The target is an archaeal HigB family toxin from a type II toxin-antitoxin system.

Target sequence: MEYSLEFDEGWDHYFKKLDKSMKGRVWKKILQLKGNIPSRHLKKGLDFYVSEIGQYRLCYKIDGKKMAKTIYFVGTHKEYEKWLGI

Starting nanobody, numbered sequentially along the chain: QVQLQESGGGLVQPGGSLRLSCTASESIDNVFVVGWYRQISGKERELVARIFTLINEPDYSDSVKGRFTITRDNTKNTVYLQMNSLKRGDTAVYYCNAVLMRGRRLEDIWGQGTQVTVSS

The predicted pose of the binder on its target:
């Protein structure tokens, strides 16, 4: 049983900034999201799940009814805080 | 519509070699992972080897590491699997797989499979 993976329209902006090594690590994590892996949900009114890749954060939403995950953001911890508005 | 076509399967003796090819029907610039899976009779399909295309790095299952080599020819939209030191346990249908972006969705594309039989 696998999730379909989709990407938010603006995701490319964040991904293209990554160096080659980090792009590879991010893709490996994204492919793991096809499976039913443990996912950390953000609290306090933020409706995202986050995975950590070293100092980078990958943010996505899960729609369990459609069996789909949508990836919105990847970036350093500092960029992640700015993206969230905190 | 992208299609994958495998070739190079066949009958070979233990210790022998085969080279599988997988050619895409169109340019696949948006392919993120391309590789080979196999299905041994009575078992689920399993990973054999794959290349993460952005970093051009191979990833092998433990059962084939050191014996099989995956390579890619970007100019021909083709991926090769060189299989050396073949064992009877390598007998399976081998499938090419690509993971690509279609619109804003990742999709798997599969070939039809090619039979590899290792027998004396």
């Amino acid at each position: 049983m696998e999730y379909s993976l989709e990407f938010d329209e603006g995701w490319d902006h964040y991904f293209k900034k990554l160096d080659k090594s980090m792009k590879g690590r991010v893709w490996k994590k994204i492919l793991q999201l096809k499976g039913n892996i443990p996912s950390r949900h953000l609290k306090k009114g933020l409706d995202f799940y986050v995975s950590e890749i070293g100092q980078y954060r990958l943010c996505y939403k899960i729609d369990g009814k459609k069996m789909a995950k949508t990836i919105y953001f990847v970036g350093t911890h500092k960029e992640y805080e700015k993206w969230l508005g905190i | 519509q992208v299609q994958l076509q495998e070739s190079g399967g066949g009958l070979v003796q233990p210790g022998g070699s085969l080279r599988l090819s997988c050619t895409a029907s169109e340019s696949i610039d948006n392919v993120f992972v391309v590789g080979w899976y196999r299905q041994i009779s009575g078992k689920e399909r399993e990973l054999v080897a794959r290349i993460f295309t952005l970093i051009n790095e191979p990833d092998y299952s433990d059962s084939v590491k050191g014996r099989f080599t995956i390579t890619r020819d970007n100019t021909k939209n083709t991926v090769y699997l060189q299989m050396n030191s073949l064992k009877r346990g390598d007998t399976a249908v081998y499938y090419c797989n690509a993971v690509l972006m279609r619109g804003r969705r990742l999709e798997d594309i599969w070939g039809q499979g090619t039979q590899v039989t290792v027998s004396s």

All structures and binding effects here are computed, and only experiments could confirm them.

The first mutant, Arg104Leu, leaves predicted binding about unchanged. In the binder's CDR3 loop, either residue makes a backbone-to-backbone hydrogen bond with target Phe7 and rests against Phe7 and Glu9. Leucine can apparently stand in for the aliphatic stem of arginine in this setting. The starting design remains the running best.

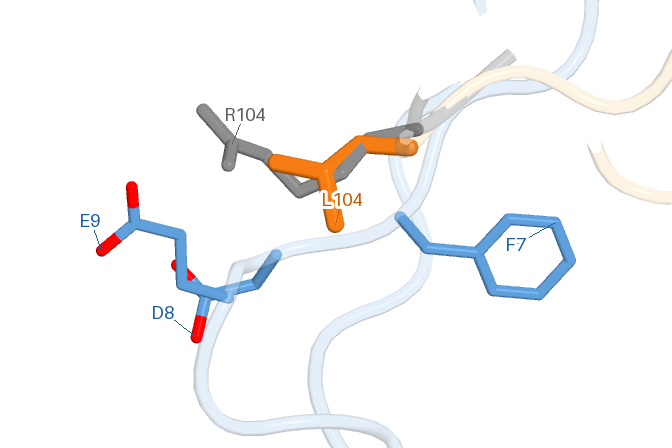
Arg104Leu, with the old side chain in gray, the new one in orange, and target Phe7, Asp8 and Glu9 in blue. Dashes in these pictures mark polar contacts in a single prediction; only those that persist from model to model count as bonds in the text.

With Val31Leu/Val33Ala, the modelled interface improves. In CDR1, position 31 has no stable target contact before or after, while Ala33 only grazes the target Leu31 that valine packed against. Elsewhere, binder Tyr37 gains a hydrogen bond to target Glu2, and binder Leu54 trades target Phe15 for Gly24. The smaller residue may let the binder settle differently, but neither substitution is tested alone. Both enter the running best.

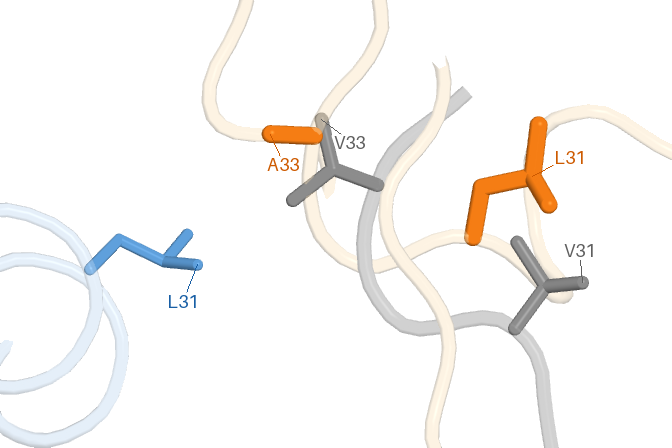
Val31Leu/Val33Ala, shown with target Leu31.

Leu106Phe/Asp108Tyr is strongly disfavored by the calculation. In the running best, CDR3 Leu106 pairs its backbone with target Leu5 and nestles among Leu5, Phe7 and Trp27, while binder Asp108 forms a salt bridge with target Lys34. The aromatic rings may crowd this patch, but the mutant cannot be placed reliably, so its contacts are unknown. It is dropped.

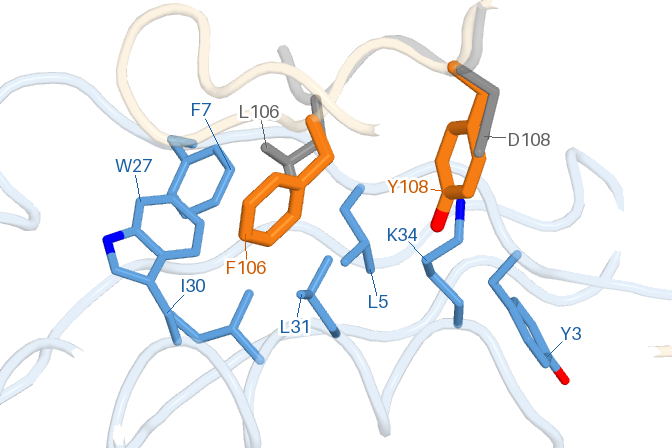
Leu106Phe/Asp108Tyr laid onto the earlier pose, near target Leu5, Phe7, Trp27 and Lys34.

Phe52Leu/Asp108Leu is predicted to diminish binding greatly. It removes the CDR2 ring lying against target Lys28 and Leu31, along with the charge that pairs with target Lys34. No dependable binding mode emerges to show what the leucines do instead, and neither is kept.

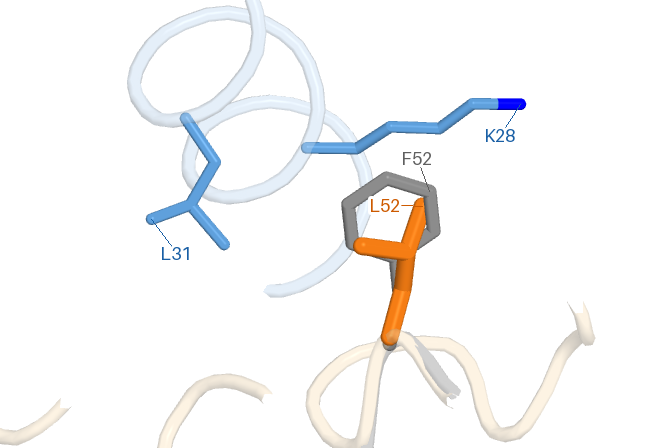
Phe52Leu laid onto the earlier pose, beside target Lys28 and Leu31.

Under Phe32Val/Arg50Tyr/Leu106Asn, the modelled interface deteriorates sharply. Beforehand, binder Phe32 leans on target Trp27, and binder Arg50 skims target Leu31 and Gln32. Putting polar asparagine into the hydrophobic seat of binder Leu106 is plausibly costly, although an uncertain pose and simultaneous changes prevent assigning blame. The running best stands.

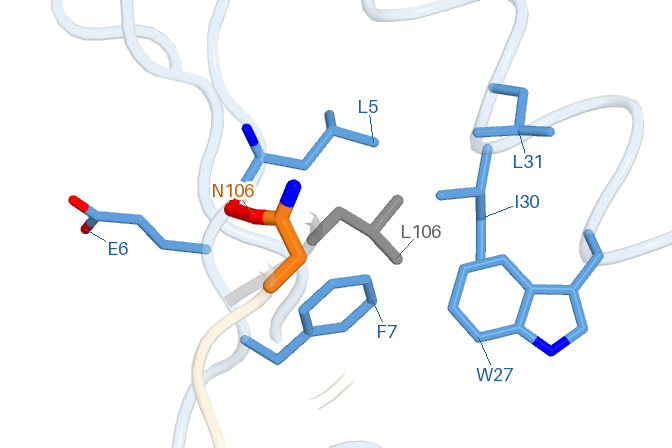
Leu106Asn among target Leu5, Phe7, Trp27, Ile30 and Leu31.

Arg104Leu, now on the Leu31/Ala33 background, is disfavored by the calculation and set aside. Leucine keeps the backbone pairing with target Phe7 and the contact with Glu9, but loses arginine's packing on Phe7 and its additional hydrogen bond to that residue's backbone. Binder Tyr37 also lets go of target Glu2. A substitution that is neutral in one background can thus carry a cost in a close relative.

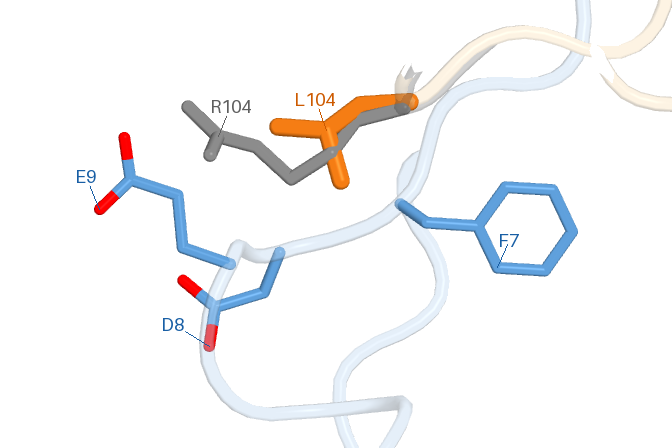
Arg104Leu beside target Phe7, Asp8 and Glu9.

Arg50Asn/Leu54Glu/Arg104Gly is predicted to diminish binding. In CDR2, Asn50 only brushes target Leu31, and Glu54 exchanges leucine's packing on target Gly24 and Trp27 for a salt bridge with Lys23. Binder Gly104 holds the backbone bond to target Phe7 but has no side chain to lay against it. The pose shifts, and the new charge pair seems not to repay the lost packing. Nothing carries forward.

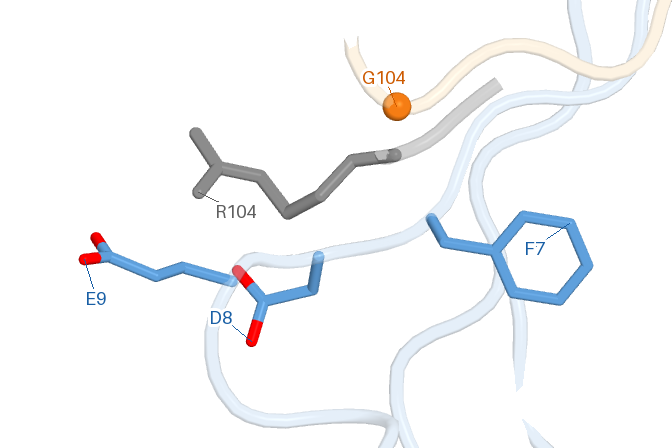
Arg104Gly with target Phe7, Asp8 and Glu9.

Glu57Gln/Met101Phe/Asp108Glu is heavily disfavored by the calculation and discarded. It neutralizes the CDR2 partner in a salt bridge with target Lys28, puts a rigid ring where flexible binder Met101 meets target Phe7 and Trp27, and lengthens the acid near target Lys34 and Glu2. Any of these could matter, and the predicted complex is too uncertain to separate them.

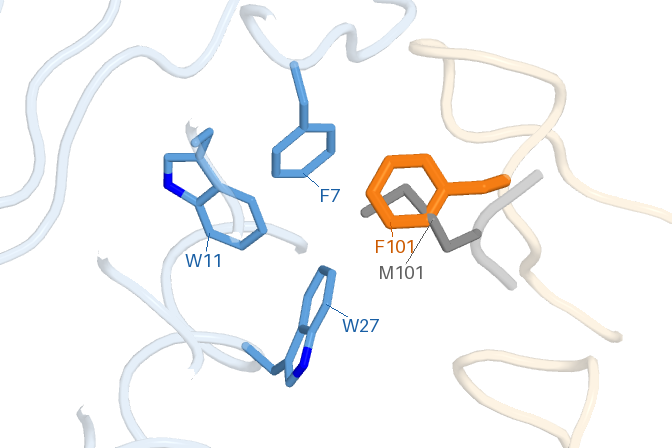
Met101Phe laid onto the earlier pose, with target Phe7, Trp11 and Trp27.

With Leu54Gln/Asp108Tyr, the modelled interface deteriorates severely. A polar amide replaces the leucine covering target Gly24 and Trp27, and tyrosine cannot supply the salt bridge to target Lys34. Disturbing CDR2 and CDR3 together may be too much, though there is no trustworthy pose to check. The running best is unchanged.

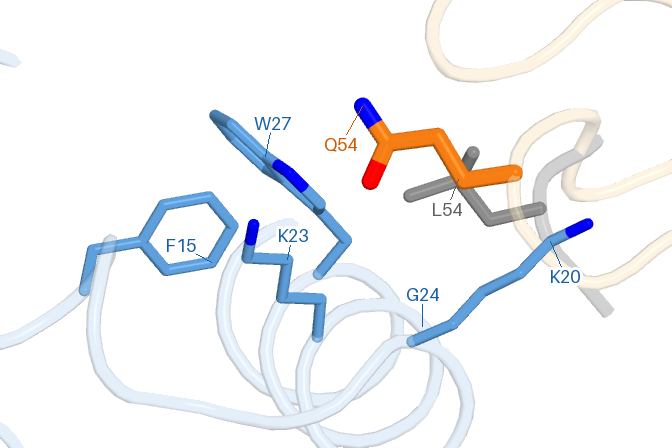
Leu54Gln laid onto the earlier pose, near target Lys20, Lys23, Gly24 and Trp27.

Phe52Leu alone makes little difference to predicted binding and is not adopted. Leucine still touches target Lys28 but gives up Leu31, against which binder Arg50 now packs, perhaps in compensation. The ring therefore looks dispensable, and the large cost of Phe52Leu/Asp108Leu points to Asp108Leu, alone or through the combination.

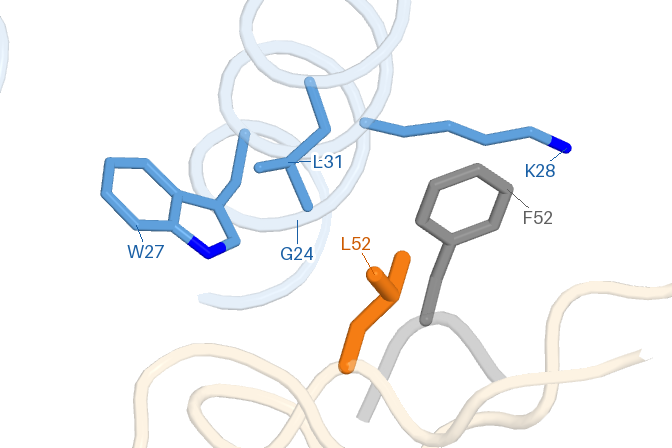
Phe52Leu facing target Gly24, Trp27, Lys28 and Leu31.

Phe32Ile is predicted to boost binding greatly, and it joins the running best. Both side chains sit against target Trp27, but with isoleucine in CDR1, binder Phe52 reaches that tryptophan too. Binder Arg50 and Leu54 gain packing on target Leu31 and Lys20 respectively, while the contacts of binder Tyr37 with target Glu2 and binder Leu54 with target Gly24 disappear. A compact, branched side chain may let CDR2 fit the target helix more closely.

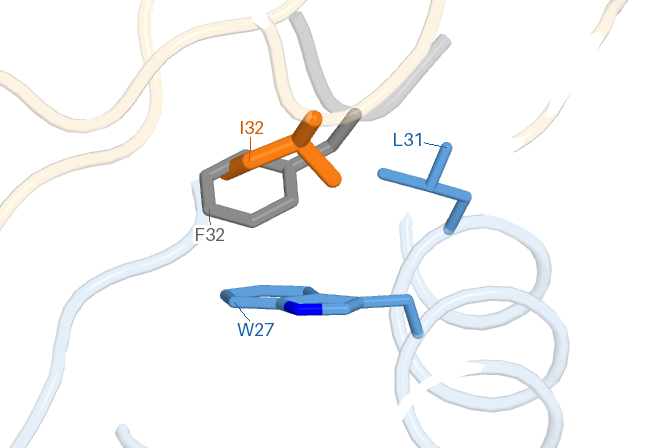
Phe32Ile beside target Trp27 and Leu31.

Arg50Val/Arg105Asn is disfavored by the calculation, so both arginines stay. Val50 loses steady contact with target Leu31. In CDR3, Arg105 lies along target Glu6 and forms a salt bridge with it, whereas asparagine scarcely reaches target Leu5 and Glu6. Lost length, lost charge or both could account for the result.

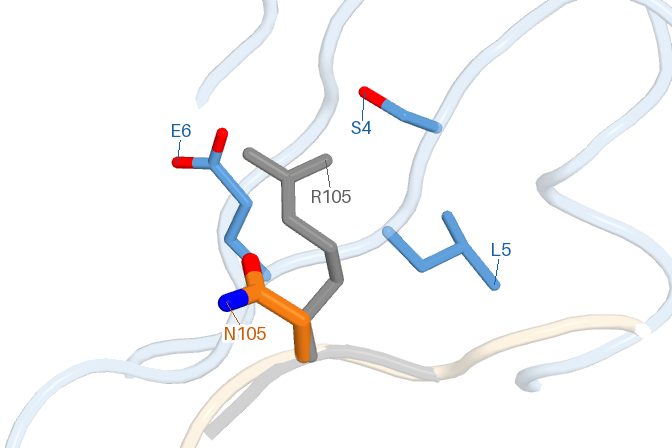
Arg105Asn alongside target Ser4, Leu5 and Glu6.

With Ile32Val/Arg104Ser, the modelled interface deteriorates. Binder Val32 still meets target Trp27, and binder Ser104 retains the backbone bond to target Phe7, but serine no longer packs against Phe7 or Glu9. This resembles the loss seen with glycine, though the smaller valine may also contribute. Neither is retained.

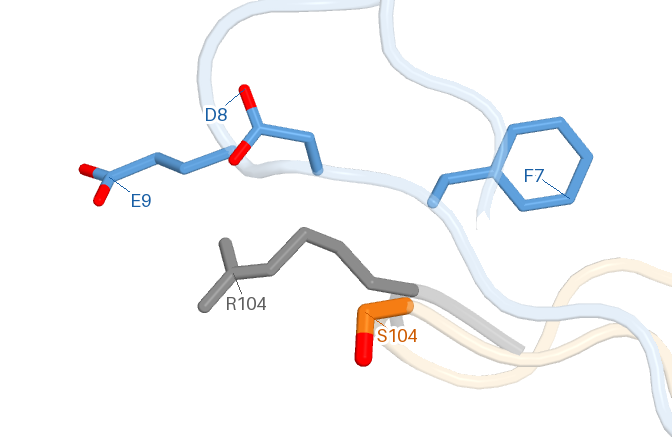
Arg104Ser next to target Phe7, Asp8 and Glu9.

Phe52Ile/Ile55Val/Asp108Phe is favored by the calculation and becomes the running best. Binder Ile52 keeps target Trp27 and Lys28 while releasing Leu31, and binder Val55 preserves the contacts with target Lys20 and Gly24. Binder Phe108 gives up the salt bridge to lie against target Leu5, Leu31 and Lys34, also removing a negative charge near target Glu2. Added hydrophobic burial and reduced repulsion are plausible reasons, but no mutant isolates this substitution. Binder Glu44 and Asp59 also gain contacts, with the target's Met1 backbone and Lys28 respectively.

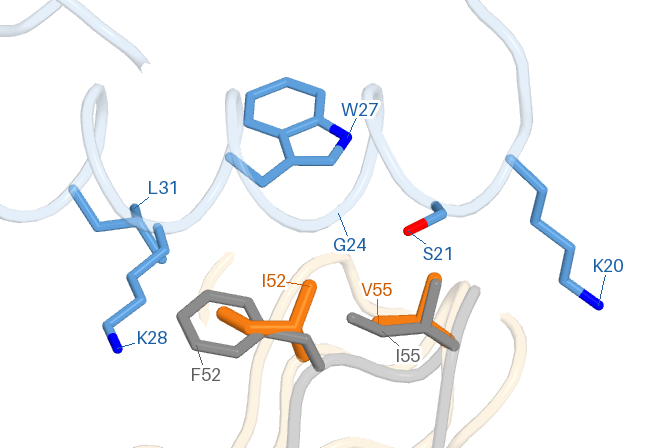
Phe52Ile/Ile55Val along target Lys20, Gly24, Trp27, Lys28 and Leu31.

Ile32Leu is roughly neutral in the calculation. Leucine packs against target Trp27 as isoleucine does, with no other contact changing, which suggests that aliphatic size matters more here than the position of the branch. The running best keeps Ile32.

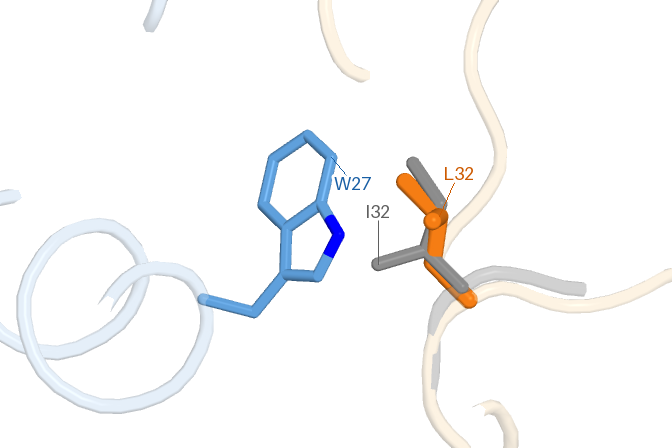
Ile32Leu against target Trp27.

Ile32Thr/Ile52Leu is predicted to diminish binding and is left behind. Threonine still touches target Trp27, but offers a smaller, more polar surface. Binder Leu52 keeps target Lys28 and moves from Trp27 to Gly24. Both changes may thin the hydrophobic cover over the tryptophan.

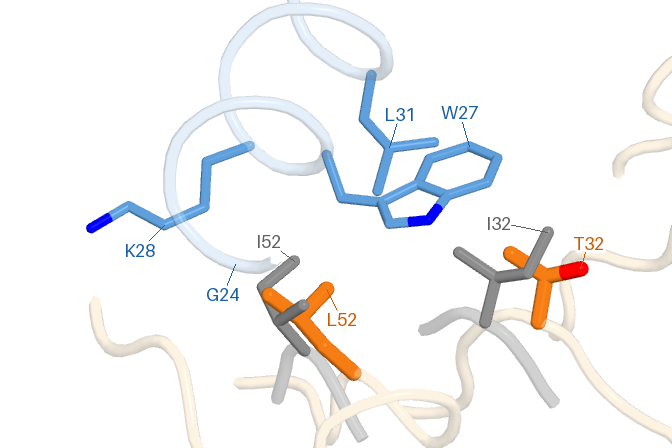
Ile32Thr/Ile52Leu with target Gly24, Trp27, Lys28 and Leu31.

Under Arg50Lys/Leu54Met, the modelled interface deteriorates. Binder Lys50 maintains contact with target Leu31, while binder Met54 holds target Lys23 but loses Lys20. The hydrogen bond from framework Glu44 to target Met1 also goes. These modest differences do not clearly explain the outcome. The running best stays as it is.

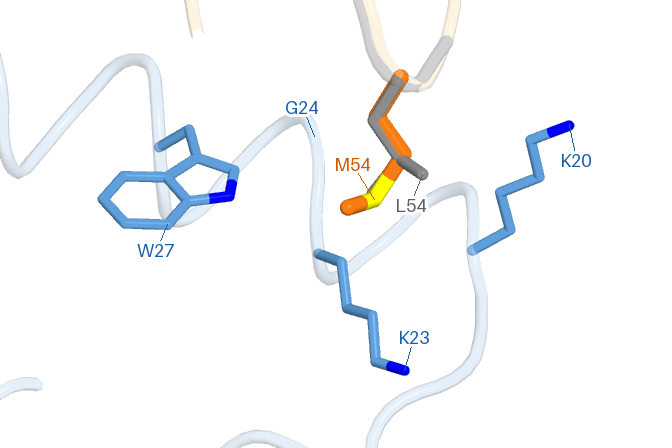
Leu54Met near target Lys20, Lys23, Gly24 and Trp27.

Asp59Pro/Arg104Glu is strongly disfavored by the calculation and is not kept. Proline replaces a CDR2 residue resting on target Lys28 and may strain the backbone. Glutamate reverses the charge at binder position 104, near target Asp8 and Glu9, and could repel them. Without a credible pose, both explanations remain conjecture.

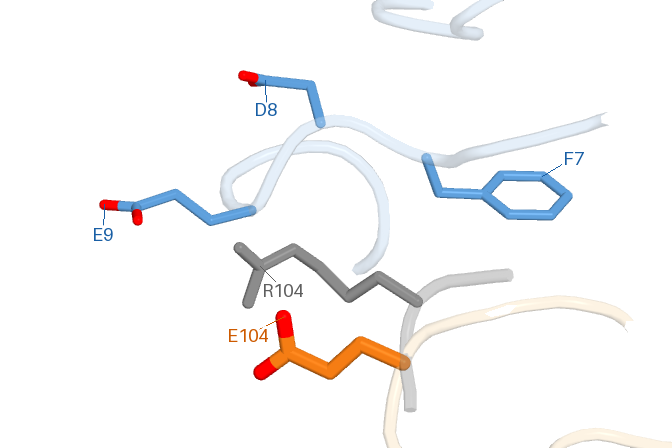
Arg104Glu laid onto the earlier pose, beside target Phe7, Asp8 and Glu9.

The best design overall carries Val31Leu/Phe32Ile/Val33Ala/Phe52Ile/Ile55Val/Asp108Phe. Its interface is modelled with confidence, and it is strongly favored over the starting nanobody.

Final sequence: QVQLQESGGGLVQPGGSLRLSCTASESIDNLIAVGWYRQISGKERELVARIITLVNEPDYSDSVKGRFTITRDNTKNTVYLQMNSLKRGDTAVYYCNAVLMRGRRLEFIWGQGTQVTVSS

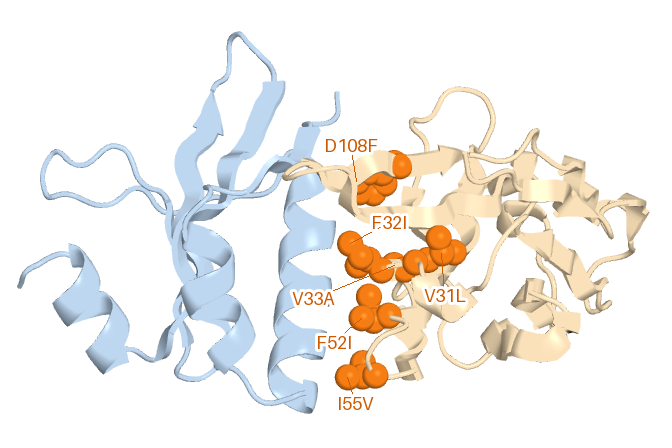
The final complex, with the target in pale blue, the binder in pale orange and the side chains that differ from the start as orange spheres.

The predictions favor a binder that pairs CDR3 with the target's Leu5 to Phe7 strand and covers the helix around Trp27 and Leu31. Binder positions 104 and 106 supply the backbone hydrogen bonds. Arginine suits 104 for its reach and 105 for its salt bridge with target Glu6, while binder Met101 and Leu106 provide hydrophobic packing, although only 104 among these is varied alone.

On the helix, the clearest predicted preference is for isoleucine or leucine at binder position 32, against target Trp27. The favored design surrounds this with a small residue at 33, aliphatic side chains at 52, 54 and 55, and the long Arg50 over target Leu31. Phenylalanine fits binder position 108 in that design, but earlier combinations carrying tyrosine, leucine or glutamate there fare far worse, so bulk alone is no safe guide. The calculations also argue against combinations that shorten or reverse the charge of the CDR3 arginines, put polar residues at 32, 54 or 106, or introduce rings at 101 or 106. Each of these cautions comes from substitutions made together and deserves rechecking in a new background.